Designing a nanobody against a lipoprotein

Target lipoprotein (possibly a single domain of it): MQRTTDMKKSLLMLILLTSCNAFADKIPNSIENLIAVFDTRTHSLESGVLSIKYSKQKLHIDAADAMFEGICTDLSMHKWKPETIKKIRLLNVSLDQGFEIDAGGAECKKTGKMTFDEARAYRQGFIKPIP

Starting nanobody: QVQLQESGGGLVQAGGSLRLSCAASERLESLFAVGWFRQAPGREREFLAQIFRNGKLIYYAESVKDRTTISRDNAKNTVYLEMNNLNADDTGIYFCAASVGFFSFRADRYDYWGQGTQVTVSS

The predicted pose of the binder on its target:
């Protein structure tokens, strides 16, 4: 009984480690530098979903607006492939509050001919609270 | 409330270099971003470069990136702009500006501005 339980835990740990190595996406270096402008704990990119855990307990919508603006500005400056980021998830330190942005590089490119105010309004339309 | 003072402008020969300084009244790490702009006569302000509060994120305008360097000295609260291989089109007033929370390189998103320093490139 106890050996079987320990084997299942060990196998799950090995599968998770192997799966992480096999499926982790490379974050553009400039996006790494952008994330480091904010006070964050961890981040990852998996299947086009950029997830960022902040150090703060409560995220205001301005943080989501700033991160999305930053990602779009970085795309215009460093021209990484727009499909690299398809969704952005921002979470507090406890993982129970934050924002989901159902948008990424493709939506950033659409702002290229917009005014600043138009682009900001367009981006804000994708930002939804969690929960 | 942030005060910025540019220095290092003047007359420069074509093919020469400039190095401008921007002294800030606040610690650079407390400013979200510091940028350099220039304005040629009859034209709008043109973004050149910006450096963010982590000192690692740096953006350059495509038109000048091959000959331009932005840097900073945190101990002196000073941001520098170096530009090489100057030509007559580089003549203008060079401004330092600071943003309190925006990534945009648009001039209207910078909250504090220096008074500017004139750079004149002669042939």
């Amino acid at each position: 009984m106890q050996r079987t339980t320990d084997m299942k835990k060990s196998l799950l740990m090995l599968i998770l480690l192997t799966s992480c190595n096999a499926f982790a996406d490379k974050i553009p270096n400039s996006i790494e530098n952008l994330i480091a402008v904010f006070d964050t704990r961890t981040h990852s990119l998996e299947s086009g979903v950029l997830s960022i855990k902040y150090s703060k307990q409560k995220l205001h919508i301005d943080a989501a607006d700033a991160m999305f603006e930053g990602i779009c500005t970085d795309l215009s400056m460093h021209k990484w492939k727009p499909e690299t980021i398809k969704k952005i998830r921002l979470l507090n330190v406890s993982l129970d509050q934050g924002f989901e942005i159902d948008a990424g590089g493709a939506e950033c490119k659409k702002t290229g001919k917009m005014t600043f105010d138009e682009a900001r309004a367009y981006r804000q339309g994708f930002i939804k609270p969690i929960p | 409330q942030v005060q910025l003072q540019e220095s290092g402008g003047g007359l420069v020969q074509a093919g020469g270099s400039l190095r401008l300084s921007c002294a800030a009244s606040e610690r650079l790490e407390s400013l979200f971003a510091v940028g350099w702009f220039r304005q040629a006569p009859g034209r709008e302000r043109e973004f050149l470069a910006q450096i963010f509060r982590n000192g690692k994120l740096i953006y350059y305008a495509e038109s000048v990136k091959d000959r331009t360097t932005i840097s900073r000295d945190n101990a002196k609260n000073t941001v520098y702009l170096e530009m090489n291989n100057l030509n007559a089109d580089d003549t203008g007033i060079y401004f330092c500006a600071a943003s309190v929370g925006f990534f945009s390189f648009r001039a209207d998103r910078y909250d504090y501005w220096g008074q500017g320093t004139q750079v004149t490139v002669s042939s």

The site is mostly helical. The binder's CDR1 and CDR2 meet a hydrophobic patch around target L34 and V37, CDR2 and CDR3 cover target E69 to H78, and CDR3 also reaches target F116. Numbering is sequential along each chain rather than an antibody scheme, and swaps always refer to the binder.

All structures and outcomes here come from computational prediction, with no assay behind them. Each variant is built on and compared with the working design, meaning the best so far.

1. L57R replaces a CDR2 leucine resting on target N33, L34 and V37. Predicted affinity falls far below that of the starting design. The variant cannot be placed reliably on the target, possibly because a charge suits this largely hydrophobic patch poorly.

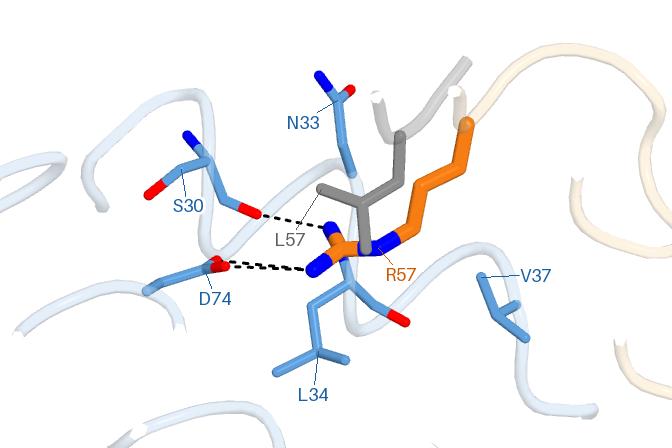
L57R near target N33, L34 and V37, with the old side chain gray, the new one orange and target residues blue. These views use one predicted model apiece and draw its polar contacts as dashes; the discussion ignores those that don't recur across predictions.

2. F103P+R106Y changes CDR3, where F103 touches target L34, F38, E69 and G70, and R106 lies against target F116. This variant is predicted to engage the target more strongly and becomes the working design. Y106 keeps the F116 contact, while P103 has no steady partner. Binder F32, F52 and F102 pick up target F38, V37 and L34, respectively. Proline may reshape the loop and tyrosine may suit its aromatic neighbour, but their effects cannot be separated.

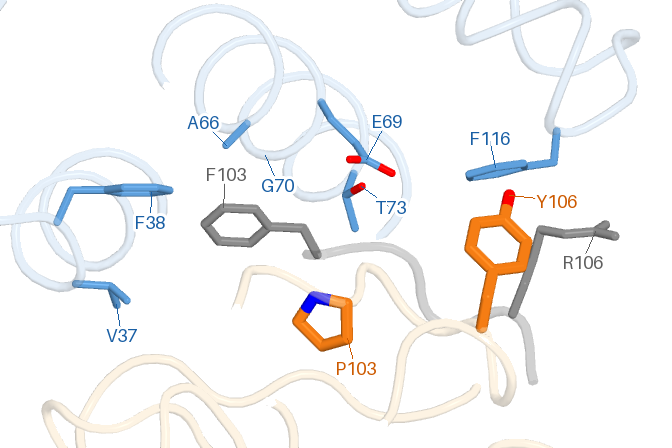
F103P+R106Y with target F38, E69, G70 and F116.

3. G55K+F105Y+Y106R alters a CDR2 glycine with no steady contact, the ring on target T73 and M77, and the tyrosine on target F116. Once these swaps are in, the modelled interaction weakens sharply. Y105 and R106 keep the same partners and K55 finds none, so the contacts explain little.

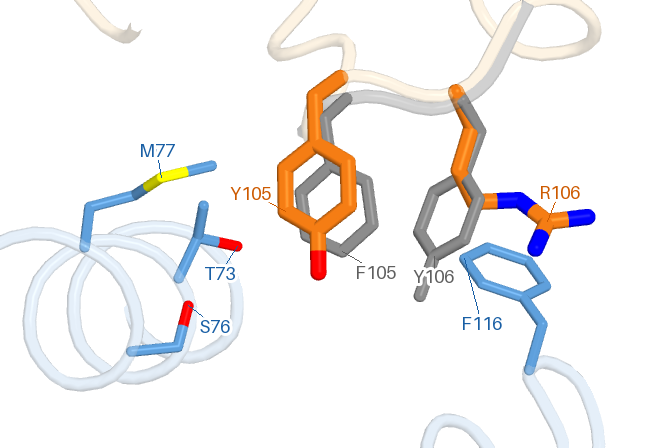
F105Y+Y106R with target T73, M77 and F116.

4. D108E lengthens an acidic CDR3 side chain that has no steady target contact. Computed affinity improves, and the swap is carried forward. E108 has no steady contact either, and binder S104 loses a hydrogen bond to target E69, leaving the gain unexplained.

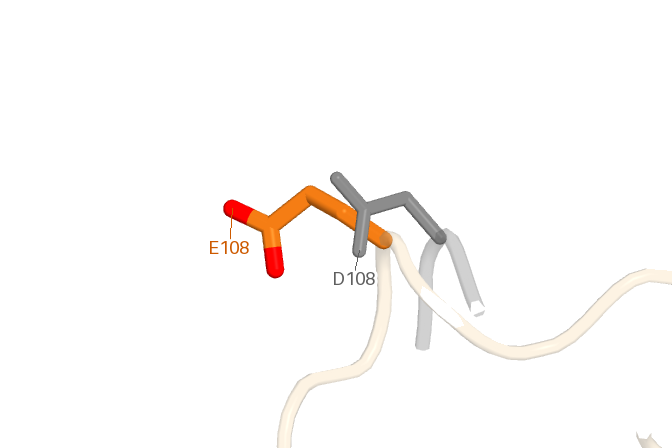
D108E, with no target residue close enough to draw.

5. S104G+Y106R+R109Y changes a serine hydrogen-bonded to target T73 and two residues on target F116, of which R109 also forms a salt bridge with target E69. The variant is predicted to bind far less strongly than the working design. Both F116 contacts survive, but G104 only grazes the target and Y109 cannot form the salt bridge. Losing those polar anchors may contribute.

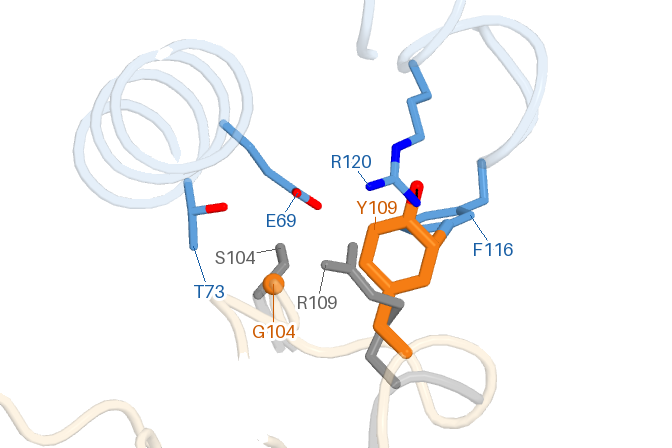
S104G+R109Y with target E69, T73 and F116.

6. F32W+L57D+F105G spans all three CDRs: F32 sits on target V37 and F38, L57 on target N33, L34 and V37, and F105 on target T73 and M77. With these swaps, the computed interaction weakens greatly, and no dependable pose emerges. An acid on the hydrophobic patch, a missing ring or an oversized one could each be responsible.

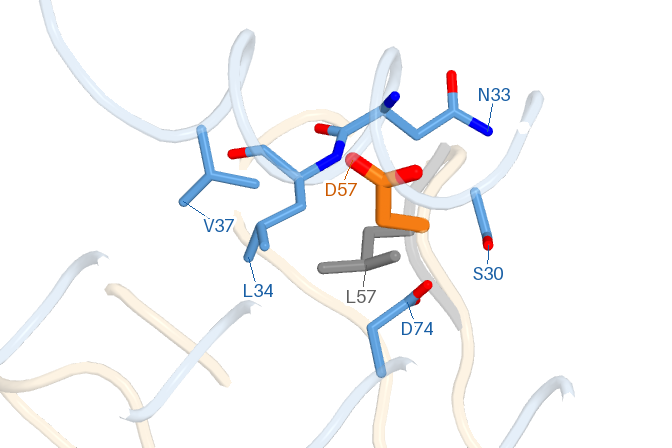
L57D laid onto the earlier design's pose, near target N33, L34 and V37.

7. F52I+R53L+F102G replaces a ring on target V37, an arginine bonded to that valine's backbone, and a ring on target L34, E69, G70 and T73. Predicted affinity declines steeply. I52 still reaches V37, but L53 and G102 make no steady contact. The lost packing and hydrogen bond are both plausible causes.

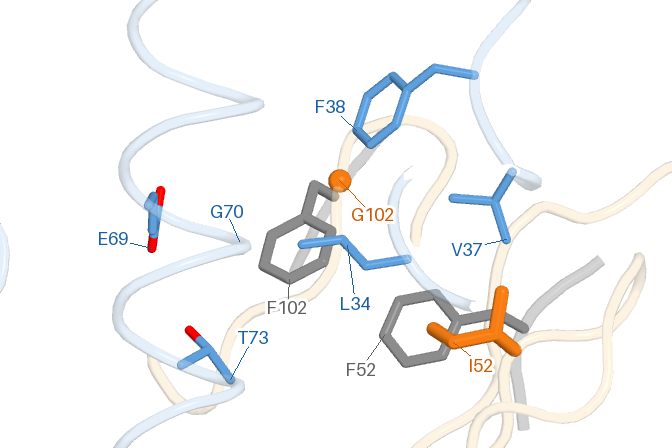
F52I+F102G with target L34, V37, E69 and T73.

8. R53Y+Y59S changes the same arginine and a CDR2 tyrosine that lies across target T73, D74, M77 and H78, hydrogen-bonding to D74. The variant is expected to engage the target much less strongly. Its placement is uncertain; serine is probably too short to cover the tyrosine's surface, though R53Y may also matter.

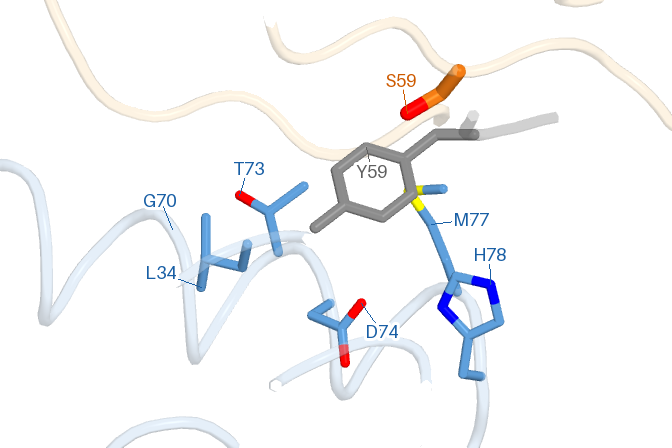
Y59S with target T73, D74, M77 and H78.

9. Y59L changes only that tyrosine, the partner of target D74. Once leucine is introduced, the predicted interaction weakens markedly, with no reliable bound arrangement. Leucine offers neither a flat ring nor a hydrogen bond, which suggests that hydrophobicity alone is insufficient here.

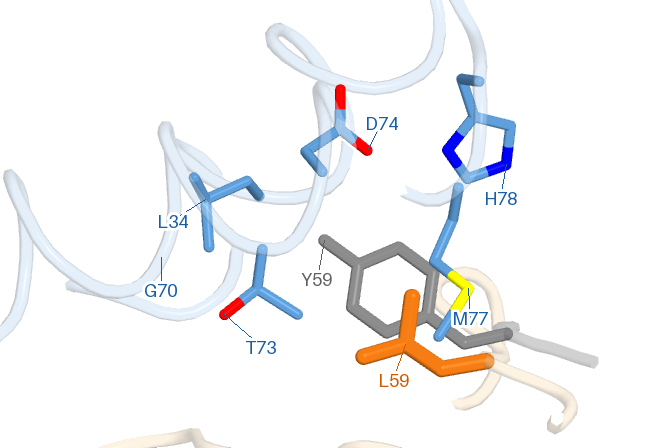
Y59L beside target T73, D74 and M77.

10. Y59R puts a positive charge where the tyrosine meets target D74 and its neighbours. Modelled affinity drops far below the working design's. R59 forms a salt bridge with D74, bonds to the backbone of target G70 and touches T73 and M77, but no longer reaches H78. A flexible charged chain seems a poor substitute for a ring, even with an acid to pair with.

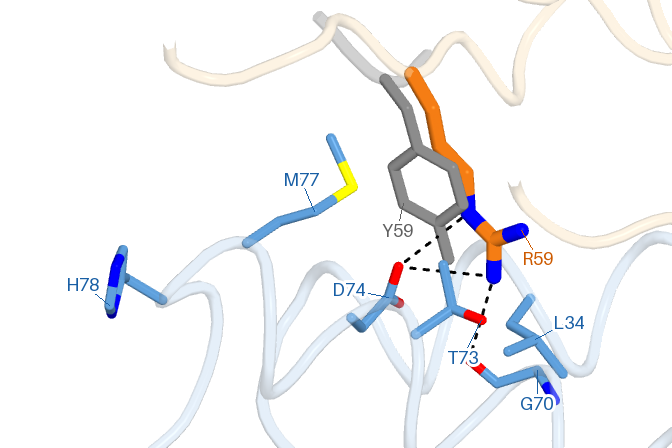
Y59R with target G70, T73, D74 and M77.

11. N54K replaces a CDR2 asparagine that hydrogen-bonds to the backbone of target N33. The variant is predicted to hold the target far less strongly. K54 leans on target V37 instead, which apparently does not repay the lost bond in this design.

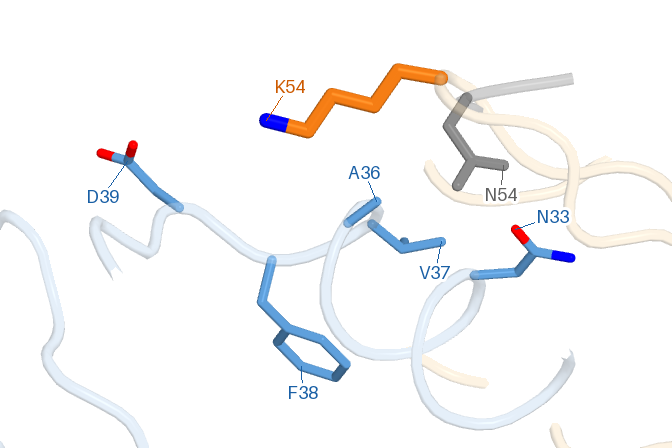
N54K near target N33, A36 and V37.

12. G101F adds a ring at a CDR3 position with no steady target contact. With this swap the modelled interaction strengthens, and F101 joins the working design. It settles against target F38, D62, A63 and A66, while binder F102 shifts toward target D65 and A66. The likely benefit is newly buried surface, since the small alanines leave room for a ring.

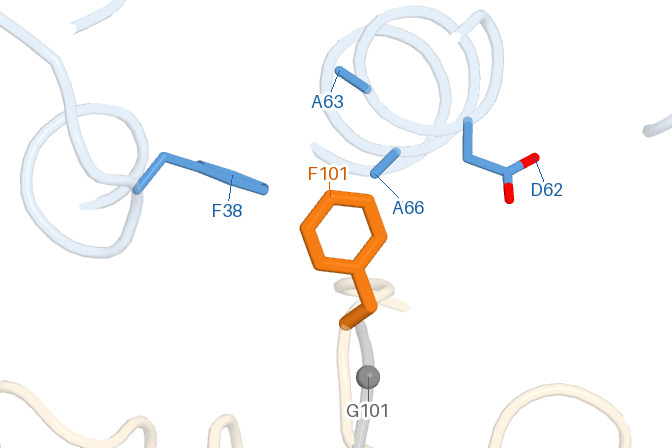
G101F with target F38, D62, A63 and A66.

13. P103H replaces the proline, which by now nestles among target L34, F38, A66 and G70. Computed affinity declines heavily. H103 touches target L34, V37 and F38, and binder F101 loses its F38 contact. The larger, more polar ring may crowd this spot, or the loop may miss proline's rigidity.

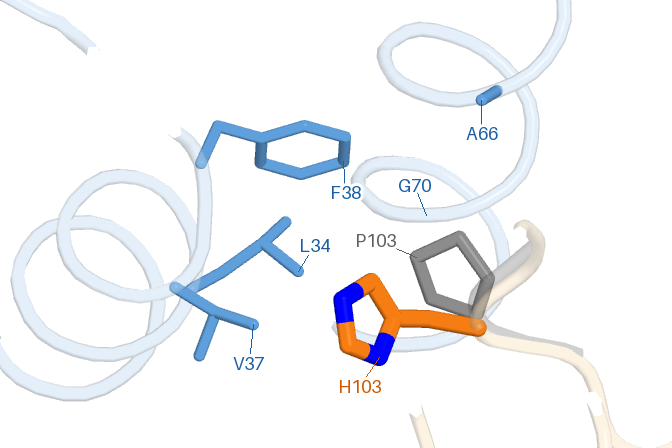
P103H among target L34, V37, F38 and A66.

14. L31I+N54K+Y59H changes a CDR1 leucine without steady contacts, the asparagine bonded to target N33 and the tyrosine bonded to target D74. The variant is predicted to engage the target more strongly, and all three swaps are kept. I31 has no steady partner, K54 touches target V37, and H59 retains the D74 bond and contact with target M77. The backbone of binder I58 gains a hydrogen bond to target H78, perhaps because the smaller ring allows a closer approach. N54K fares badly alone in variant 11, so context evidently matters, but no single swap can take the credit.

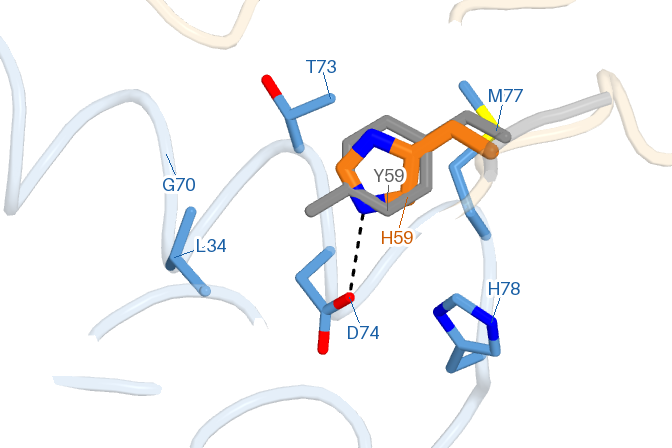
Y59H with target D74, M77 and H78.

15. F52I+H59Y changes the ring on target V37 and the histidine on target D74 and M77. Once both are introduced, the predicted interaction weakens. I52 keeps V37 and Y59 regains its broader footprint, but the bond from binder I58 to target H78 disappears. That fits a preference for histidine, although F52I clouds the comparison.

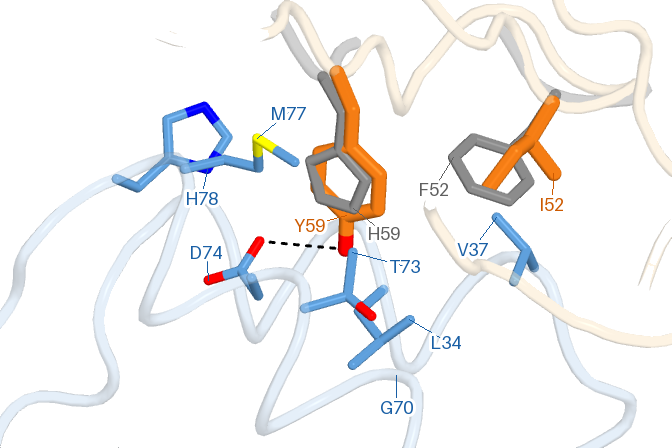
F52I+H59Y with target V37, D74, M77 and H78.

16. R53L+P103F+Y106R replaces an arginine now just brushing target V37, the proline among target L34, F38, A66 and G70, and a tyrosine that touches target T115, F116 and A119 and bonds to the M114 backbone. Predicted affinity falls a long way. L53 has no steady contact, F103 keeps only L34, and binder F101 loses target F38. R106 keeps F116 and bonds to the backbones of target T111 and M114. Poorer CDR3 packing may outweigh those bonds.

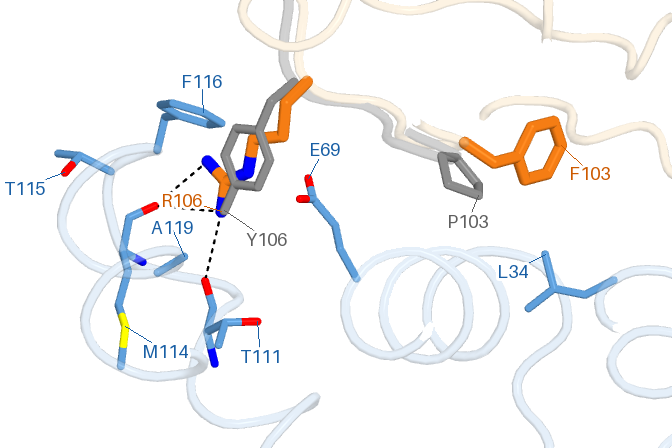
P103F+Y106R with target L34, T111, M114 and F116.

17. L57M+E108I changes the leucine on target S30, N33 and L34 and the glutamate that now touches target F116. The variant is expected to bind much less strongly. Without a trustworthy pose, contacts cannot show whether the more flexible methionine or the lost acid is responsible.

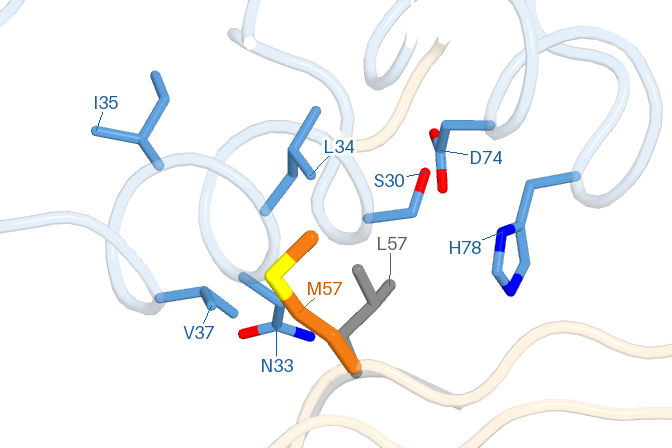
L57M laid onto the earlier design's pose, near target S30, N33 and L34.

The best design is variant 14, which carries L31I+N54K+Y59H+G101F+F103P+R106Y+D108E. Its interface is modelled with confidence, and it is predicted to bind far better than the start.

Final sequence: QVQLQESGGGLVQAGGSLRLSCAASERLESIFAVGWFRQAPGREREFLAQIFRKGKLIHYAESVKDRTTISRDNAKNTVYLEMNNLNADDTGIYFCAASVFFPSFYAERYDYWGQGTQVTVSS

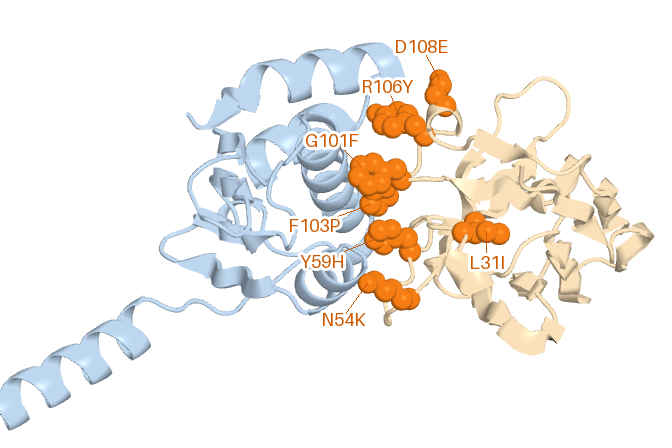
The final complex, with the target pale blue, the binder pale orange and side chains that differ from the start as orange spheres.

For this target, the predictions favor hydrophobic cover over target L34, V37, F38 and A66, supplied by binder F32, F52, L57, F101, F102 and P103. Single swaps support leucine over arginine at 57, phenylalanine over glycine at 101 and proline over histidine at 103. At binder 59 they favor a ring that can hydrogen-bond to target D74, either tyrosine or, in the best design, histidine.

With less certainty, because the swaps come in groups, they favor binder F105 on target T73 and M77, Y106 against target F116, and S104 and R109 as polar partners for target E69. Glutamate is preferred to aspartate at binder 108 for reasons that remain unclear.

The predictions argue against charge at binder 57, non-aromatic residues at 59, bulky rings at 103 and glycine in place of the CDR3 phenylalanines. Every variant restoring arginine at 106 also fares badly, though always alongside other swaps.